# Designing a minibinder against a Giesbergeria DUF7007 protein

A tryptophan on one of the target's helices is the landmark of this site, which also offers other aromatic side chains and several acidic ones. The target is a DUF7007 domain-containing protein from Giesbergeria, possibly just one domain of it, and the binder is a helical minibinder of 67 residues. All structures and binding outcomes here are model predictions, not measurements.

Target sequence: MLISTPWGISQKIYQLGLGILEIQTLVHGGIGVPFSLRKKFPQAFQRLLESDWALQDGEYFWFERDQNFCIPVIAFPFIAKTRDRFLDAIDTLRDWHPDLYEALYGVKLTPANSYLLHIESVGFGDS

Starting binder: MEKEFYRMMLDLARSPEIRSALRELAFRRGYELFSEGFFSLNSIYRSALSNPEQALELYRAVKAELQ

Modelled complex:
Amino acid sequence: MLISTPWGISQKIYQLGLGILEIQTLVHGGIGVPFSLRKKFPQAFQRLLESDWALQDGEYFWFERDQNFCIPVIAFPFIAKTRDRFLDAIDTLRDWHPDLYEALYGVKLTPANSYLLHIESVGFGDS
Amino acid sequence: MEKEFYRMMLDLARSPEIRSALRELAFRRGYELFSEGFFSLNSIYRSALSNPEQALELYRAVKAELQ
Repeated sequence: MLISTPWGISQKIYQLGLGILEIQTLVHGGIGVPFSLRKKFPQAFQRLLESDWALQDGEYFWFERDQNFCIPVIAFPFIAKTRDRFLDAIDTLRDWHPDLYEALYGVKLTPANSYLLHIESVGFGDS
Repeated sequence: MEKEFYRMMLDLARSPEIRSALRELAFRRGYELFSEGFFSLNSIYRSALSNPEQALELYRAVKAELQ
């Protein structure tokens, strides 16, 4: 079956449970979470569902596979294929979306434990 | 501090298009960077860190093509 996604027409579709889809396209892929599951996301993620992190198309929130995949994997841990995949999602959130990680877990991150905070701490300037 | 390396990583974080182009170019050149098995931005980062000059070479070439 072929469906249109933000990254093109699907090449492969995998059902992950609860209507959640894993999609591979010619050039990319991602995870689709039905709009009906919106309330199941942690409160810390609710604003993000209206942002560029979660592309909305065809009654799904779409999360690209390399970075934004961490959002649905953390919200619905059963879709992680292995524990290593779940831990990778946590690490991705911490490193690349520290504000969301802090909101979700109620902690404060530093440049020592988040790569984006490290990049910001050394500045894009010349210091 | 490698300012260009940090900028590369931010571009990769922000653009699936750049990531896809990097993966394709690395494959064409026979590099292991961005090979099959990369399923997260942190895998991409670790791969780029293992050979930063090669990663930057690919990044510059992709940026020129995508213009």

The binder's first helix lies against target Trp96, Tyr115, His118, Ile119 and Phe124. Its second meets target Val27, His28 and the charged stretch from Glu64 to Asp66, while its third reaches target Asp66, Gln67, Asp95 and Trp96. Every change is made in the binder, and each variant is compared with the reference, the best design so far.

## Glutamate at 1 and 3, tryptophan at 39

Q: What follows from glutamate in place of Met1 and Lys3, with tryptophan in place of Phe39?

A: The changes are predicted to be tolerated, without gain, so the reference stays. Glu3 rests against target Phe124, which lysine only grazed, and position 1 still has no lasting contact. Loop residue 39 merely brushes target Arg65, Asp66, Phe69 and Arg85 with either ring.

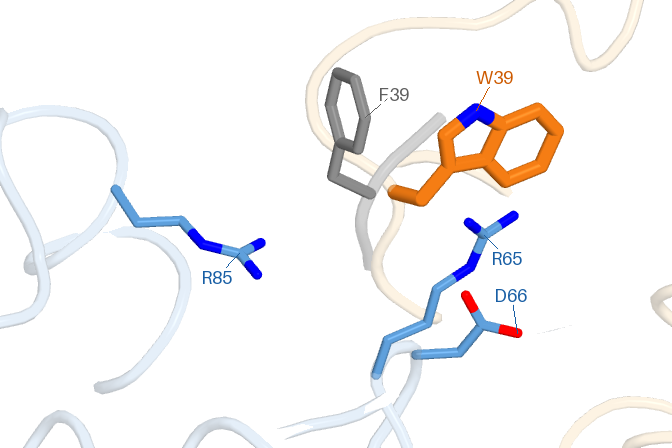
Tryptophan in place of Phe39 near target Arg65, Asp66 and Arg85, with the old side chain gray, the new one orange and target residues blue. Throughout, dashed lines are the polar contacts of just the one model drawn; the text counts only contacts that most of the models share.

## Asparagine at 10, aspartate at 44, tryptophan at 45

Q: How does the binder fare with asparagine in place of Leu10, aspartate in place of Ile44 and tryptophan in place of Tyr45?

A: The set is computed to be strongly unfavorable and is dropped, with no reliable placement on the target. Leu10 lay against target Ile119 and Phe124, and Tyr45 against target Tyr115. Ile44 grazed target Asp66, so an aspartate there might be repelled, but no single change can be blamed.

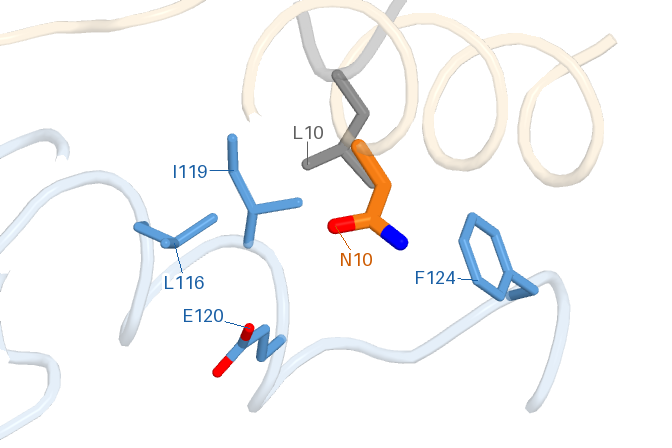
Asparagine in place of Leu10, with target Leu116, Ile119, Glu120 and Phe124.

## Leucine at 13

Q: What does leucine in place of Ala13 do?

A: This change is expected to reduce affinity and is not kept. Ala13, on the first helix, sits against target Trp96, whereas the leucine variant has no dependable binding position. There is probably too little room for the larger side chain.

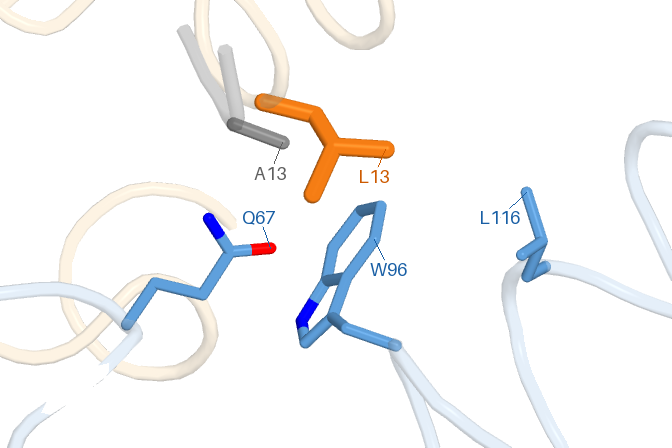
Leucine in place of Ala13, with target Gln67, Trp96 and Leu116.

## Isoleucine at 10, serine at 13, leucine at 39

Q: What about isoleucine in place of Leu10, serine in place of Ala13 and leucine in place of Phe39?

A: The combination is computed to be unfavorable, and the reference stands. Ile10 and Ser13 keep their predecessors' partners, and Leu39 stays peripheral. However, binder Met9 loses its packing with target Tyr115, and binder Asn42 with target Asp95, suggesting a subtly poorer fit.

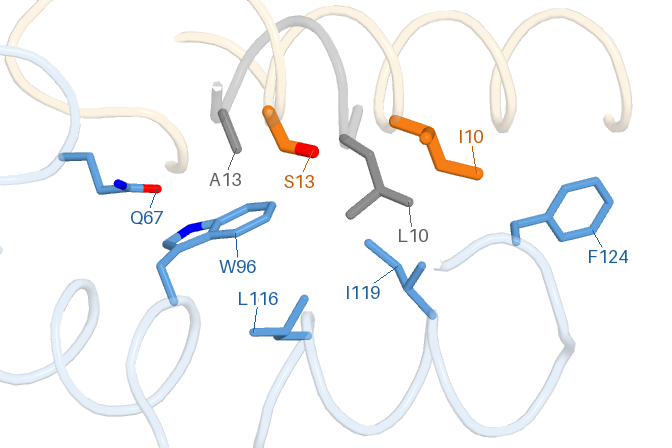
Isoleucine in place of Leu10 and serine in place of Ala13, with target Gln67, Trp96, Leu116, Ile119 and Phe124.

## Lysine at 10, methionine at 20, leucine at 23

Q: What happens with lysine in place of Leu10, methionine in place of Ser20 and leucine in place of Arg23?

A: They are predicted to be damaging and are discarded. The binding geometry becomes uncertain. Removing Arg23 should relieve repulsion from target Arg65, but methionine cannot replace Ser20's hydrogen bond to the backbone of target Val27, and lysine brings charge to a hydrophobic patch.

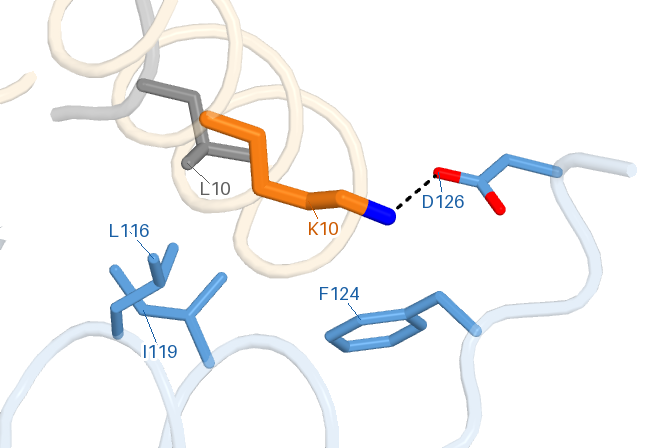
Lysine in place of Leu10, with target Leu116, Ile119, Phe124 and Asp126.

## Aspartate at 6, glutamate at 20, arginine at 43

Q: What is the effect of aspartate in place of Tyr6, glutamate in place of Ser20 and arginine in place of Ser43?

A: Together they are expected to enhance affinity, and this variant becomes the reference. Asp6 gives up much of tyrosine's packing but hydrogen bonds to target Tyr115 as well as His118. Glu20 trades the bond to target Val27 for a hydrogen bond to His28 and a salt bridge with Arg65, despite nearby Asp66. Arg43 pairs with target Asp88, where serine had no lasting partner. Better polar matching plausibly explains the gain, though the credit cannot be divided.

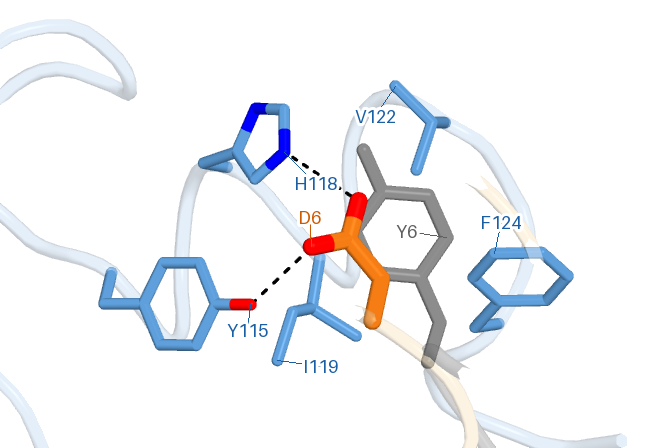
Aspartate in place of Tyr6, with target Tyr115, His118, Ile119, Val122 and Phe124.

## Arginine at 49

Q: Does arginine in place of Leu49 matter?

A: It is computed to be neutral and is not adopted here. Neither side chain at this third-helix position holds a contact with the target, which probably explains the indifference.

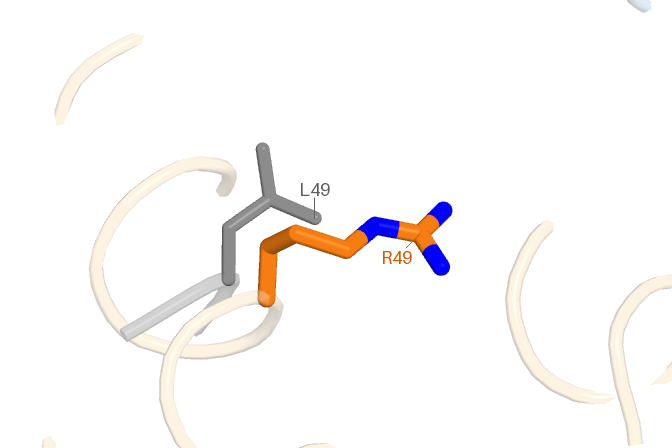
Arginine in place of Leu49, with no target residue close enough to be drawn.

## Arginine at 10, leucine at 16, phenylalanine at 45

Q: What comes of arginine in place of Leu10, leucine in place of Pro16 and phenylalanine in place of Tyr45?

A: The trio is predicted to be severely damaging and is rejected. No trustworthy complex emerges. Charge again lands beside target Ile119 and Phe124, but the changes also disturb the residues touching target His28 (Pro16) and Tyr115 (Tyr45), so the cause is unresolved.

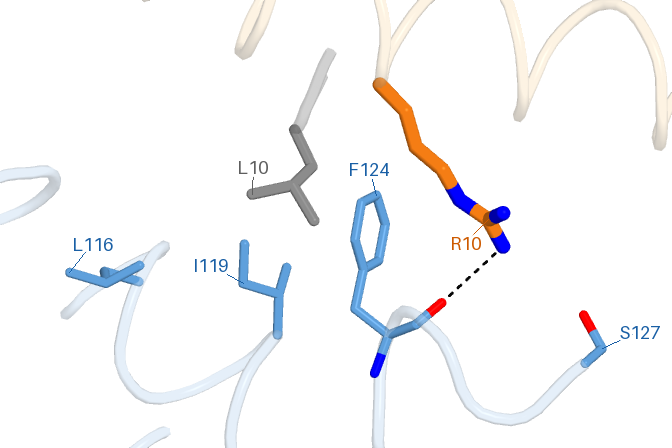
Arginine in place of Leu10, with target Leu116, Ile119, Phe124 and Ser127.

## Serine at 7, alanine at 14, glutamate at 19

Q: What results from serine in place of Arg7, alanine in place of Arg14 and glutamate in place of Arg19?

A: These changes are expected to reduce affinity sharply and are left behind. The binder has no convincing position on the target. Arg7 and Arg14 made only glancing contacts, whereas Arg19 formed salt bridges with target Glu64 and Asp66. Placing an acid among those acids is the likeliest cause.

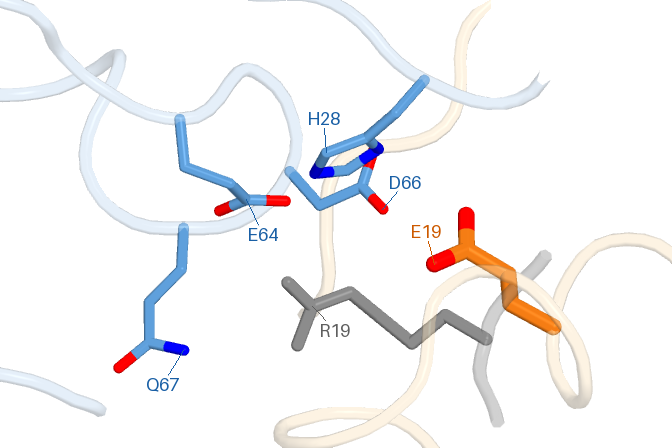
Glutamate in place of Arg19, with target His28, Glu64, Asp66 and Gln67.

## Threonine at 42

Q: How does threonine in place of Asn42 fare?

A: It is predicted to be advantageous and joins the reference. Asparagine, on the third helix, hydrogen bonded to target Asp95, Trp96 and the backbone of Asp91. Threonine instead bonds to both side chain and backbone of target Thr92 and nestles against Asp88 and Asp91. The gain belongs to this change alone, perhaps because a short, branched side chain with a hydroxyl fits this helix face better.

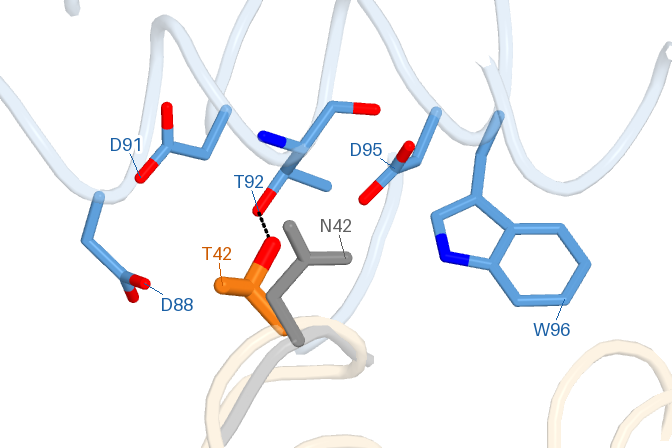
Threonine in place of Asn42, with target Asp88, Asp91, Thr92, Asp95 and Trp96.

## Methionine at 5, glutamine at 10, phenylalanine at 45

Q: What follows from methionine in place of Phe5, glutamine in place of Leu10 and phenylalanine in place of Tyr45?

A: The set is predicted to be tolerated but no better, so the reference holds. The binder shifts: Phe45 reaches target Trp96 and Phe124 as well as Tyr115, while Asp6 loses its hydrogen bonds, and these effects may cancel. Position 5 stays marginal. Gln10 still touches target Phe124, so an uncharged polar residue can be accommodated there in this setting.

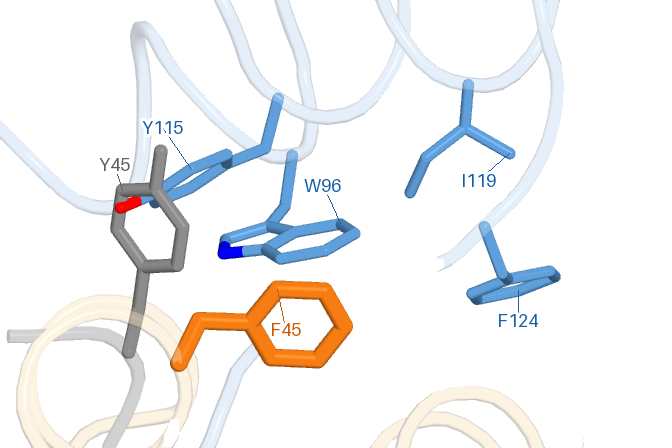
Phenylalanine in place of Tyr45, with target Trp96, Tyr115, Ile119 and Phe124.

## Lysine at 39

Q: What does lysine in place of Phe39 do?

A: Affinity is expected to stay about level, and the change is not retained. Phenylalanine skimmed target Arg65 and Asp66, while the lysine variant makes a backbone hydrogen bond with target Arg85. An added contact need not improve a design.

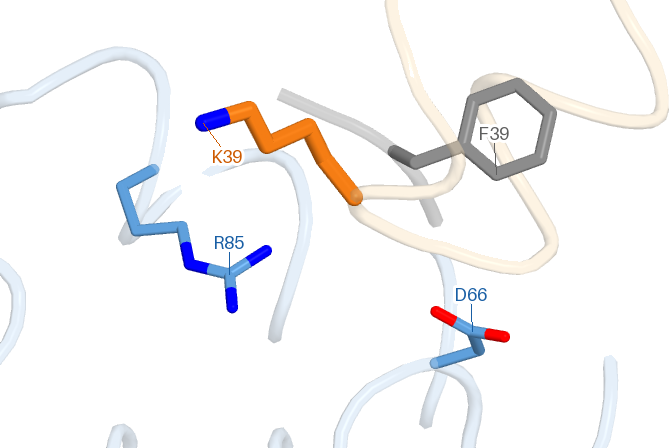
Lysine in place of Phe39, with target Asp66 and Arg85.

## Isoleucine at 41 and 42, lysine at 46

Q: What happens with isoleucine in place of both Leu41 and Thr42, and lysine in place of Arg46?

A: The variant is computed to be unfavorable and is set aside. Ile41 keeps leucine's contacts, but Ile42 has no hydroxyl to bond with target Thr92. Lys46 loses arginine's salt bridge with target Asp91, and binder Ser40 its hydrogen bond to target Asp88. These polar losses probably account for the decline.

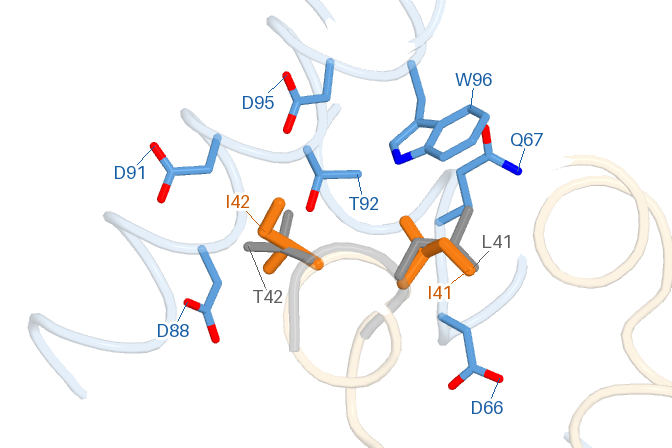
Isoleucine in place of Thr42 and Leu41, with target Asp66, Gln67, Asp88, Asp91, Thr92, Asp95 and Trp96.

## Lysine at 19, aspartate at 20, tryptophan at 39

Q: What about lysine in place of Arg19, aspartate in place of Glu20 and tryptophan in place of Phe39?

A: They are predicted to be heavily damaging and are not carried forward. Yet Lys19 still pairs with target Glu64 and Asp66, Asp20 pairs with target Arg65, and Trp39 gains packing against target Arg85. Binder Ala13 loses a backbone hydrogen bond to target Gln67, but the contacts hardly explain so large a drop.

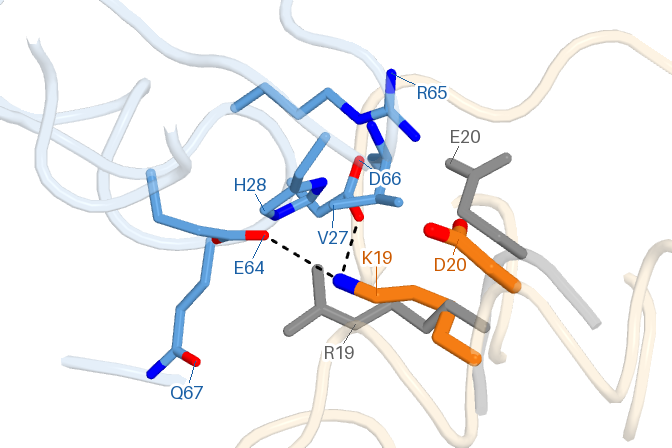
Lysine in place of Arg19 and aspartate in place of Glu20, with target Val27, His28, Glu64, Arg65, Asp66 and Gln67.

## Leucine at 31, methionine at 41, arginine at 49

Q: What is the effect of leucine in place of Tyr31, methionine in place of Leu41 and arginine in place of Leu49?

A: The combination is computed to be favorable, and all three changes enter the reference. Like leucine, Met41 lies against target Gln67 and Trp96 and bonds backbone to backbone with Asp66. Positions 31 and 49 stay clear of the target, while binder Glu20 regains a hydrogen bond to target His28. Flexible methionine may fit better, but no variant isolates it.

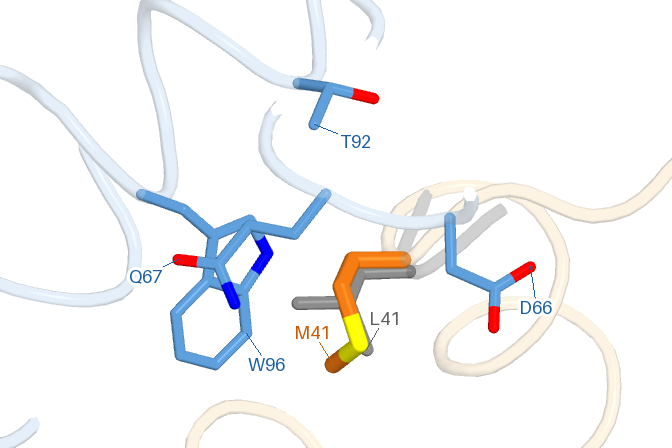
Methionine in place of Leu41, with target Asp66, Gln67, Thr92 and Trp96.

## Serine at 20 and 43, asparagine at 42

Q: What results from serine in place of Glu20 and Arg43, with asparagine in place of Thr42?

A: Restoring these starting residues is expected to reduce affinity, so the reference remains. Ser20 bonds to the backbone of target Val27 but abandons His28 and Arg65. Asn42 loses the bonds to target Thr92, and Ser43 the contact with target Asp88. This agrees with the earlier gains without separating them.

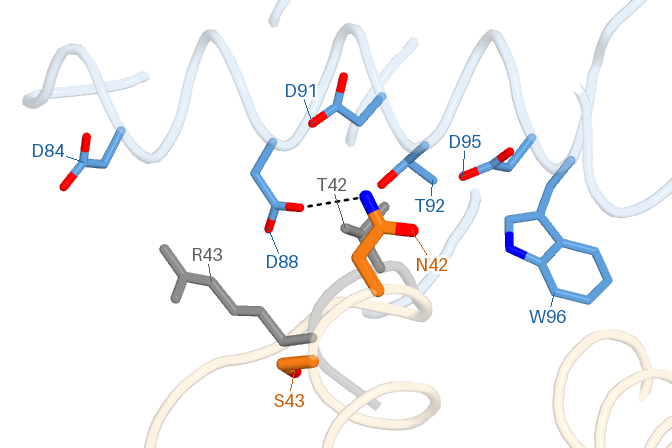
Asparagine in place of Thr42 and serine in place of Arg43, with target Asp84, Asp88, Asp91, Thr92, Asp95 and Trp96.

## The final design

The best design carries Asp6, Glu20, Leu31, Met41, Thr42, Arg43 and Arg49. It is predicted to be far more favorable than the start, with a confidently modelled interface.

Final binder: MEKEFDRMMLDLARSPEIREALRELAFRRGLELFSEGFFSMTRIYRSARSNPEQALELYRAVKAELQ

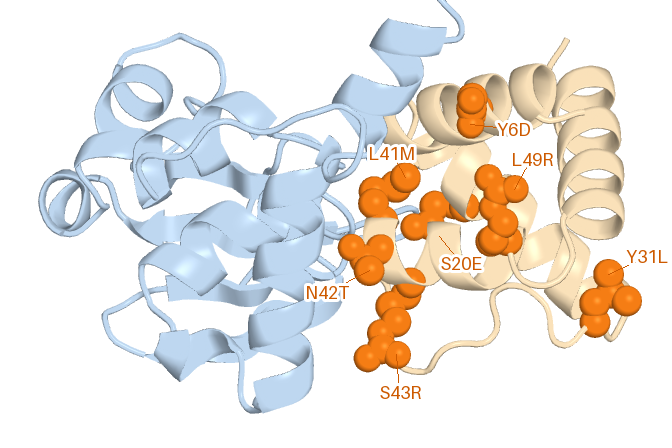
The whole final complex, with the target pale blue, the binder pale orange and side chains that differ from the start as orange spheres.

## What this target wants

The predictions favor a nonpolar core around target Trp96, Tyr115 and Phe124, supplied by binder Met9, Leu10, a small Ala13, Met41 and an aromatic residue at 45.

Around that core, they favor matched polar partners: arginine at binder position 19 for target Glu64 and Asp66, glutamate at 20 for His28 and Arg65, aspartate at 6 for Tyr115 and His118, and arginine at 43 beside Asp88. Threonine at 42, bonding to target Thr92, is the only improvement demonstrated by a single change. Positions 39 and 49 appear permissive.

The predictions argue most directly against bulk at binder position 13. Evidence from combined changes also cautions against positive charge at 10, an acid at 19, losing the hydroxyl at 42, and assuming that residues of like charge are interchangeable at 19 and 20.